Biochemist: The target is the C-terminal domain-containing bacterial T6SS immunity protein Tdi1: MDLLVTVQKSWSWCGIQAAKIVAQNDFGNLIVLDDVGTYWRICPEDLYCEIIATNAEEMDELSNDEEFRTDWEMSTLIEIGQELYGKLPPEHCYCLKVPSIWGGAYSRDNIDTMTRAEVIAYSGDLAEQIKDLPDGANIKLTVTD

Our first template is a 63-residue minibinder: MKDYKVYNLEDGKLPERFSLYDSLKAYDAKFTVDIIDKIEGKGVAVVDEDGNIVEFMAKLKKR

Co-folded model of the target and the binder:
């Protein structure tokens, strides 16, 4: 499934009306431009999406910010992933076995690989289910039949 | 009757192939998330014989 279509299917509940994927990192994060010119970040490991810039000028300023670039590049985690799995296959990214928002560590034992489309789809479905839950809530995730 | 293993998340001793996303793939994303009153420690994962999560309890971190 096309990655833009996947974003539209799994993340539109947050208000994003995705028109174009502007950037992606090797940990499945996306920067998405919506149909009114707003820039959003989708963060699969923390199960959120948020507006990061409201126009291209703001986005350009953000992309030159060192704190943002360091956070976006995720260089230490990418290096670990390369040691574990080698070169990523096409359209694959790293992901956390247990998302960070639920206590998963940013460590060697918690890094996995999967296609970008799958990571975006599954993270969007989970993020939708927790979007109205309070911070610090105790949750139970259960397989349903 | 299925055999399940229970892992305490505090111990950090999850199976090597344990992955929430792999479990979602195996079960075709048929997971439900509910609020519960209390969890033990940092939480638990219940895993089937194939290594897939069938139940996962944890605290939702501050967003």
């Amino acid at each position: 499934m096309d990655l833009l279509v996947t974003v539209q299917k799994s993340w539109s509940w947050c208000g994003i009306q995705a028109a174009k994927i502007v950037a992606q990192n090797d940990f499945g994060n996306l920067i998405v431009l919506d149909d009114v010119g707003t820039y959003w970040r989708i963060c699969p490991e923390d199960l959120y999406c948020e507006i990061i810039a409201t126009n291209a000028e703001e986005m350009d300023e953000l992309s030159n910010d060192e704190e943002f670039r360091t956070d976006w590049e995720m260089s230490t985690l990418i290096e670990i992933g390369q040691e574990l799995y080698g070169k990523l296959p096409p359209e694959h990214c790293y992901c956390l076995k247990v998302p960070s928002i639920w206590g998963g560590a940013y460590s060697r034992d918690n890094i996995d690989t999967m296609t970008r489309a799958e990571v975006i789809a599954y993270s969007g479905d989970l993020a939708e289910q927790i979007k109205d839950l309070p911070d610090g809530a105790n949750i139970k995730l259960t397989v349903t039949d | 009757m299925k055999d399940y293993k229970v892992y305490n998340l505090e111990d950090g001793k999850l199976p090597e192939r344990f992955s929430l996303y792999d479990s979602l793939k195996a079960y075709d994303a048929k997971f439900t998330v509910d609020i519960i009153d209390k969890i033990e420690g940092k939480g638990v994962a219940v895993v089937d014989e194939d290594g897939n999560i069938v139940e996962f309890m944890a605290k939702l971190k501050k967003r």

Where does it sit?

Structural biologist: Two binder strands pair with the target's strand from Gly136 to Thr144, while a binder helix lies against target Trp102, Met114 and Tyr122. All structures and binding outcomes here are computed, not measured.

Biochemist: Should the mutant with Leu24 to Arg, Asp34 to Glu and Arg63 to Asn count as gaining binding?

Structural biologist: No, predicted binding is about the same. Arg24 loses most of leucine's packing against target Tyr122 and Leu126, and Asn63 gives up the salt bridge to target Asp135. New hydrogen bonds from binder Lys62 to the target backbone may compensate.

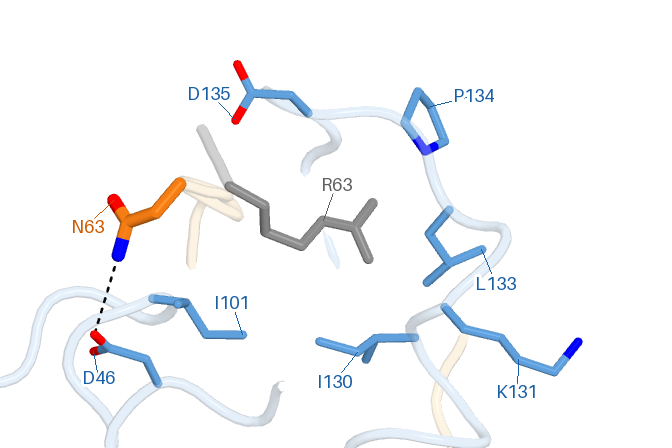
Arg63 to Asn near target Ile101 and Asp135, with the old side chain gray, the new one orange and target residues blue. The close-ups each come from a single predicted structure, whose polar contacts are dashed; a bond that most other predictions lack is treated as absent in the text.

Biochemist: Explain what Ser19 to Asp with Val33 to Asp does.

Structural biologist: It severely impairs predicted binding. Val33 nestles against target Gln129, Ile139 and Leu141, contacts that aspartate loses. Asp19 replaces a hydrogen bond to target Asp112 with a like charge nearby. Either change could be responsible.

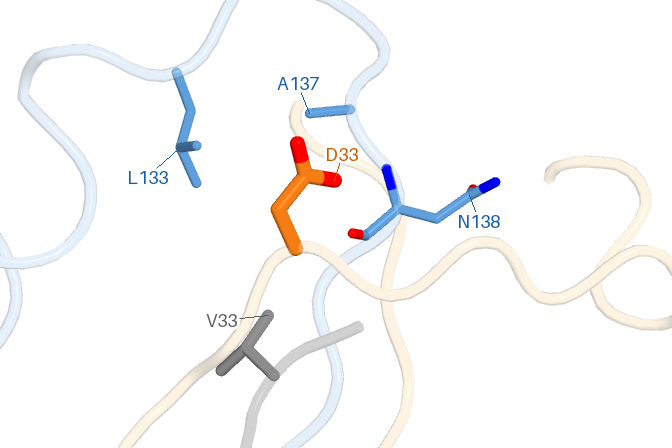
Val33 to Asp near target Leu133, Ala137 and Asn138, with the old binder laid onto the new pose.

Biochemist: Say we put in Leu20 to Phe and Thr32 to Ile. Gain, loss or no real change?

Structural biologist: No real change is predicted. Phe20 keeps leucine's contacts with target Pro99, Trp102 and Leu141 and adds Val98. Ile32 preserves the backbone pairing with target Thr142.

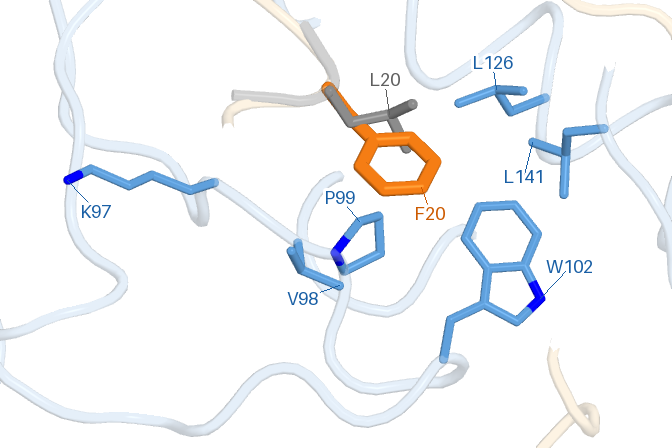
Leu20 to Phe among target Val98, Pro99, Trp102 and Leu141.

Biochemist: Do Leu20 to Ala, Asp22 to Asn and Gly43 to Ala help or hurt?

Structural biologist: Neither, in the model. Ala20 loses leucine's packing but keeps its backbone bond to target Lys97. Asn22 trades a like-charge encounter with target Asp112 for a hydrogen bond, perhaps offsetting that loss. Ala43 only grazes target Trp102.

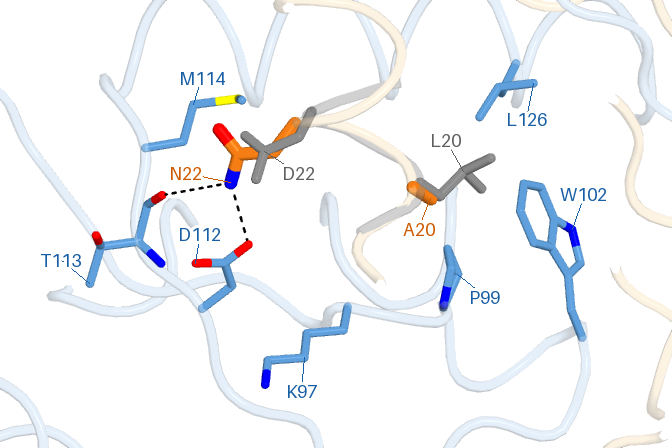
Leu20 to Ala and Asp22 to Asn, with target Pro99, Trp102 and Asp112.

Biochemist: True or false: with Tyr21 to Glu, Lys30 to Gln and Val33 to Asp, the mutant binds less well than the template.

Structural biologist: True, it is predicted to bind far less well. It has no reliable placement, so the new contacts are unknown. Tyr21 normally lies against target Met114, Val119 and Tyr122, and charge probably suits neither that patch nor the one around binder position 33.

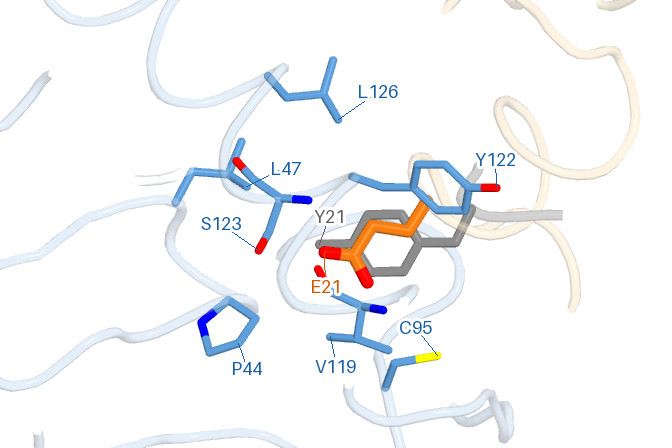
Tyr21 to Glu laid onto the template's pose, near target Val119, Tyr122 and Ser123.

Biochemist: Your verdict on Ser19 to Pro with Phe31 to Tyr: help, hindrance or neither?

Structural biologist: A large predicted hindrance, again without a trustworthy pose. Phe31 rests on target Leu141, Thr142 and Val143, where a hydroxyl may fit poorly. Proline cannot make serine's hydrogen bond to target Asp112 and may strain the loop.

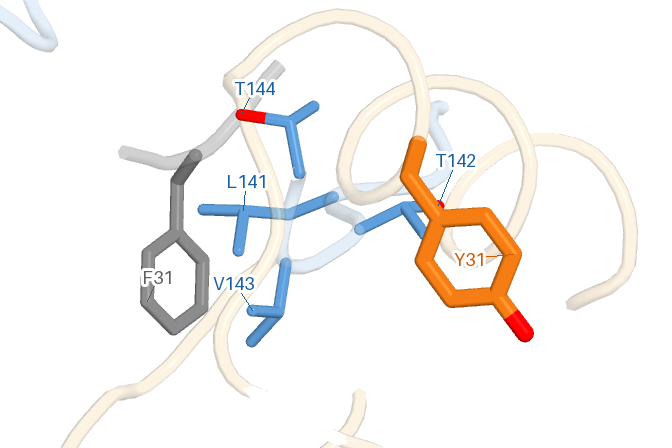
Phe31 to Tyr laid onto the template's pose, beside target Leu141 through Thr144.

Biochemist: Is Val6 to Lys with Asp34 to Ile a gain-of-binding mutant?

Structural biologist: No, it is modelled as neutral. Position 6 has no lasting target contact, and position 34 holds target Lys140 through its backbone with either side chain.

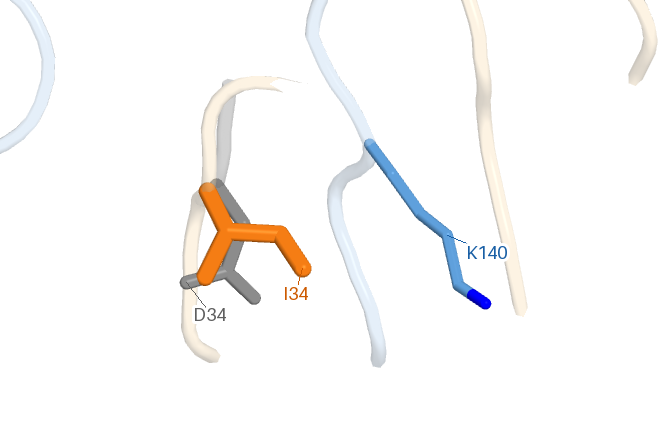
Asp34 to Ile beside target Lys140.

Biochemist: What do Tyr21 to Phe, Glu40 to Asp and Ala58 to Gly do?

Structural biologist: They leave predicted binding essentially unchanged. Phe21 loses the hydrogen bond to target Pro44 but retains most ring contacts, suggesting the hydroxyl is dispensable. Position 40 stays off the interface, and Gly58 still pairs with target Ile139.

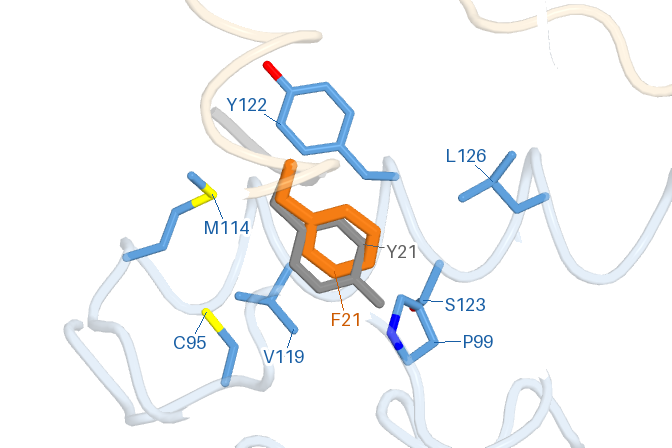
Tyr21 to Phe among target Met114, Val119, Tyr122 and Ser123.

Biochemist: Suppose we introduce Glu16 to Asp and Asp22 to Lys. Gain, loss or neither?

Structural biologist: No real change is expected. Asp16 keeps the backbone bond to target Lys97. Lys22 turns repulsion from target Asp112 into a salt bridge, so these contacts don't explain the absence of a gain.

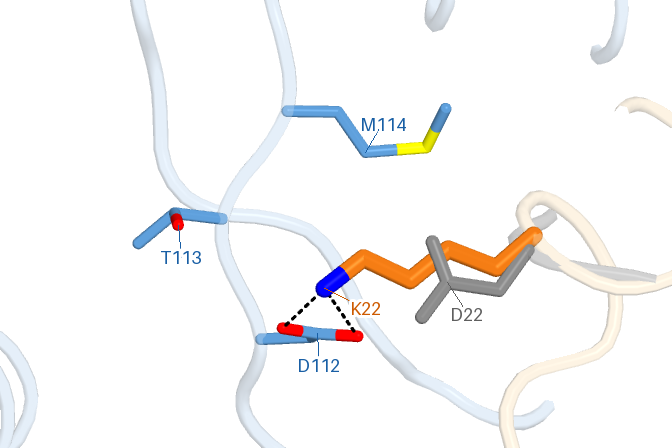
Asp22 to Lys beside target Asp112, Thr113 and Met114.

Biochemist: Do Phe18 to Ile, Asp22 to Arg and Asp37 to Glu help or hurt?

Structural biologist: They help predicted binding, and this mutant becomes the template. Arg22 replaces the repulsion with a salt bridge to target Asp112 and, unlike lysine, also hydrogen-bonds to the backbone of target Thr113. Ile18 loses contact with target Val98, while Glu37 keeps its backbone bond to target Asn138. Arginine is a plausible contributor, but its effect is not isolated.

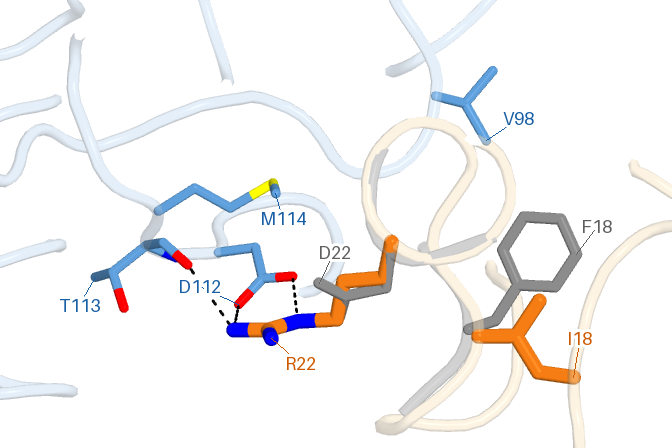
Asp22 to Arg and Phe18 to Ile, with target Val98, Asp112 and Thr113.

Biochemist: True or false: with Ser19 to Ala and Tyr27 to Leu, the mutant binds less well than the template.

Structural biologist: False; it is predicted to bind better, so both changes join the template. Ala19 still touches target Lys97, and Leu27 target Val143. Binder Leu9 now reaches target Val98 and Gly103, so the benefit may come indirectly from how that loop settles.

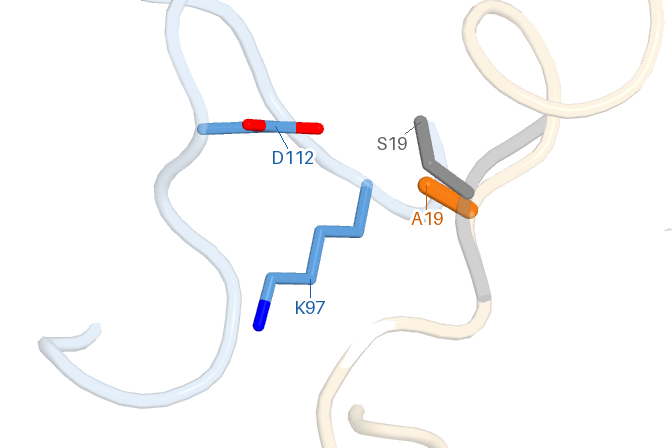
Ser19 to Ala near target Lys97 and Asp112.

Biochemist: What is your verdict on Lys59 to Leu, Leu60 to Met and Lys62 to Tyr?

Structural biologist: Neither help nor hindrance, by prediction. Met60 keeps leucine's contacts with target Ile101 and Leu133 and extends to Trp102 and Ile130, but Leu59 forfeits hydrogen bonds to target Gly136 and Asn138. Position 62 still rests against target Asp135.

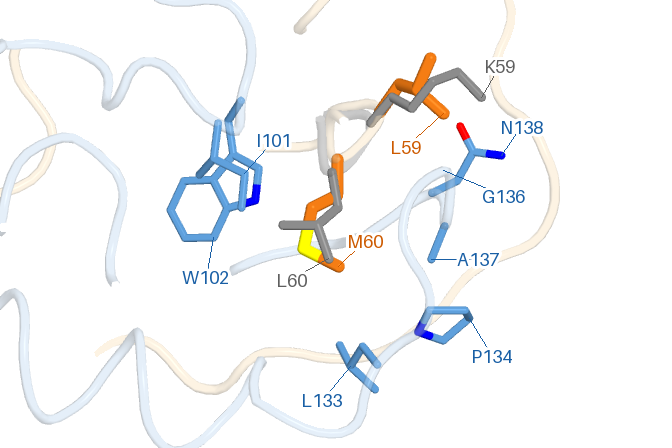
Leu60 to Met and Lys59 to Leu, with target Ile101, Trp102, Leu133 and Asn138.

Biochemist: Should Lys13 to Arg, Glu55 to Pro and Leu60 to Lys count as a gain?

Structural biologist: No, predicted binding falls sharply, and the binder shifts. Lys60 leaves leucine's hydrophobic site, Pro55 loses the salt bridge to target Lys140, and Arg13 lets go of target Asp109. Both burying a charge and putting proline in a strand are likely to be costly.

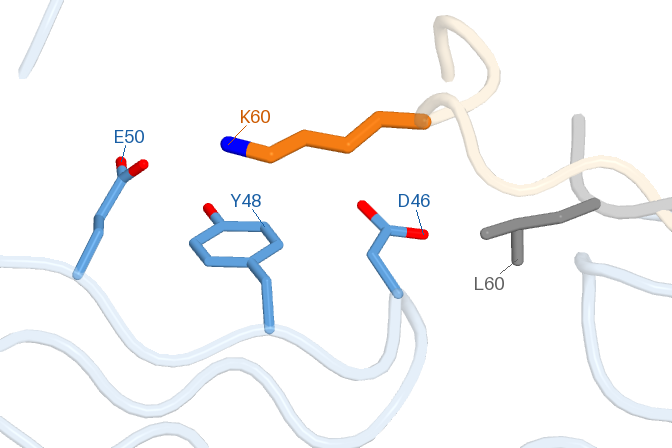
Leu60 to Lys near target Asp46, Tyr48 and Glu50, with the old binder laid onto the new pose.

Biochemist: Explain the effect of Ala19 to Ser, Asp34 to Glu and Phe56 to Tyr.

Structural biologist: They greatly impair modelled binding. Tyr56 gains a hydrogen bond to the backbone of target Trp102 but loses phenylalanine's packing against target Leu141, and the binder loop around Leu9 loses contacts. Ser19 and Glu34 keep their positions' contacts and appeared earlier without such a drop, which casts suspicion on the new hydroxyl at 56.

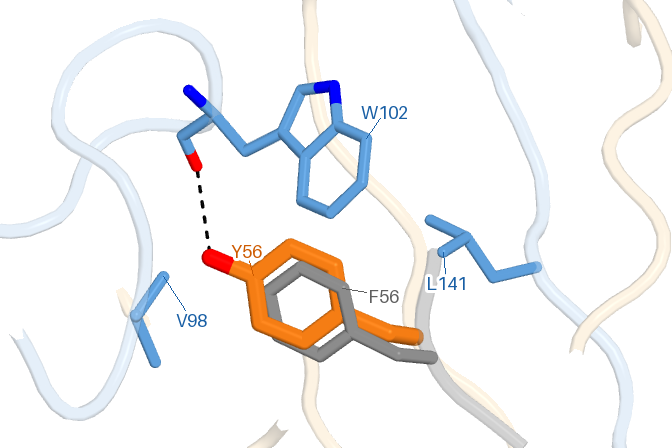
Phe56 to Tyr among target Val98, Trp102 and Leu141.

Biochemist: Say we make Ala19 to Tyr and Lys62 to Ala. Gain, loss or no real change?

Structural biologist: A predicted loss. Tyr19 adds contact with target Asp112, and Ala62 still touches target Asp135, but binder Leu9 and Lys13 lose their packing. The bulky ring may unsettle that loop.

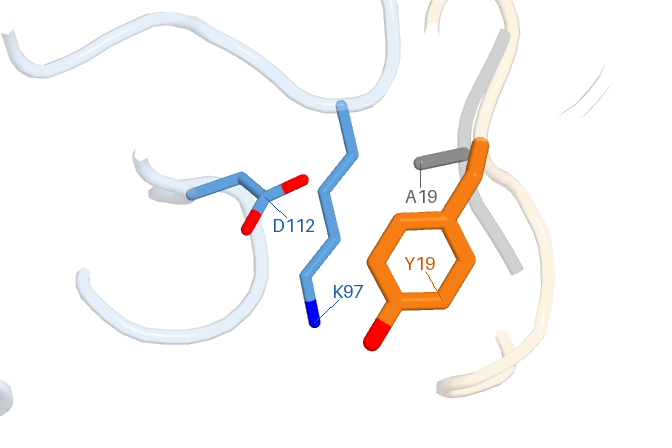
Ala19 to Tyr near target Lys97 and Asp112.

Biochemist: Does Arg17 to Phe with Arg22 to Asp help or hurt?

Structural biologist: It hurts predicted binding. Asp22 loses arginine's bonds to target Asp112 and Thr113 and restores the like charge, while binder Leu9 again loses contact. Arg17 only brushed target Lys97, so position 22 is the likelier cause.

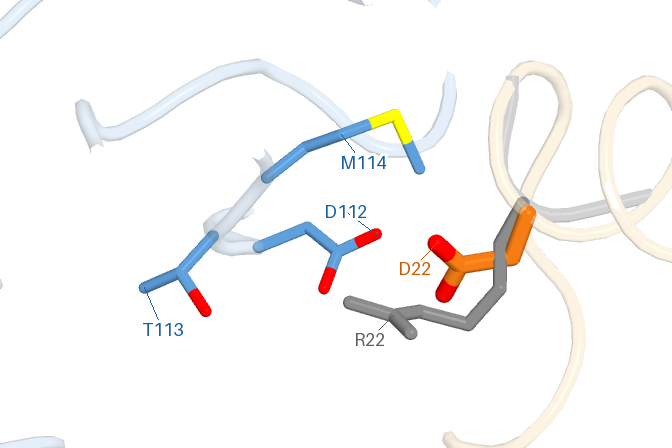
Arg22 to Asp beside target Asp112, Thr113 and Met114.

Biochemist: Which design comes out best overall?

Structural biologist: The template carrying Phe18 to Ile, Ser19 to Ala, Asp22 to Arg, Tyr27 to Leu and Asp37 to Glu. It has a confidently modelled interface and is predicted to bind far better than the start: MKDYKVYNLEDGKLPERIALYRSLKALDAKFTVDIIEKIEGKGVAVVDEDGNIVEFMAKLKKR

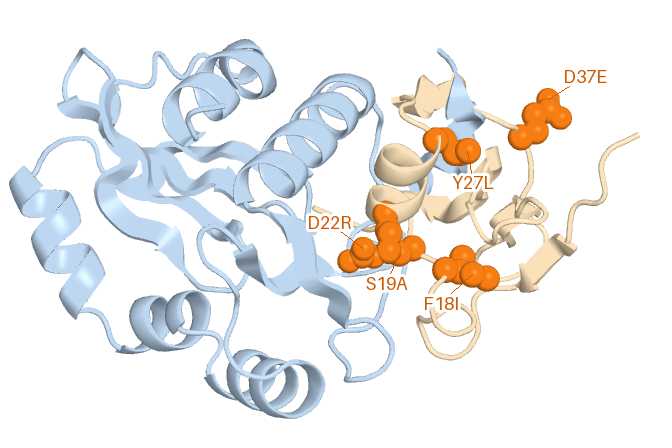
The final complex, with the target pale blue, the binder pale orange and side chains that differ from the start as orange spheres.

Biochemist: So what does this target want from a binder?

Structural biologist: The predictions favor backbone pairing along both sides of the target's last strand, supported by nonpolar side chains at binder Phe31, Val33, Phe56 and position 60, where leucine or methionine serves. On the binder helix, they favor an aromatic ring at 21 and arginine at 22, facing target Asp112, with a small alanine just before the helix at 19. Binder positions 20 and 34 tolerate varied side chains while keeping their backbone bonds.

Because the changes came in groups, individual preferences are inferences. Still, the predictions argue against acidic residues at binder positions 21, 22 and 33, lysine at 60, added hydroxyls at 31 and 56, proline in a pairing strand, and aspartate, proline or tyrosine at 19.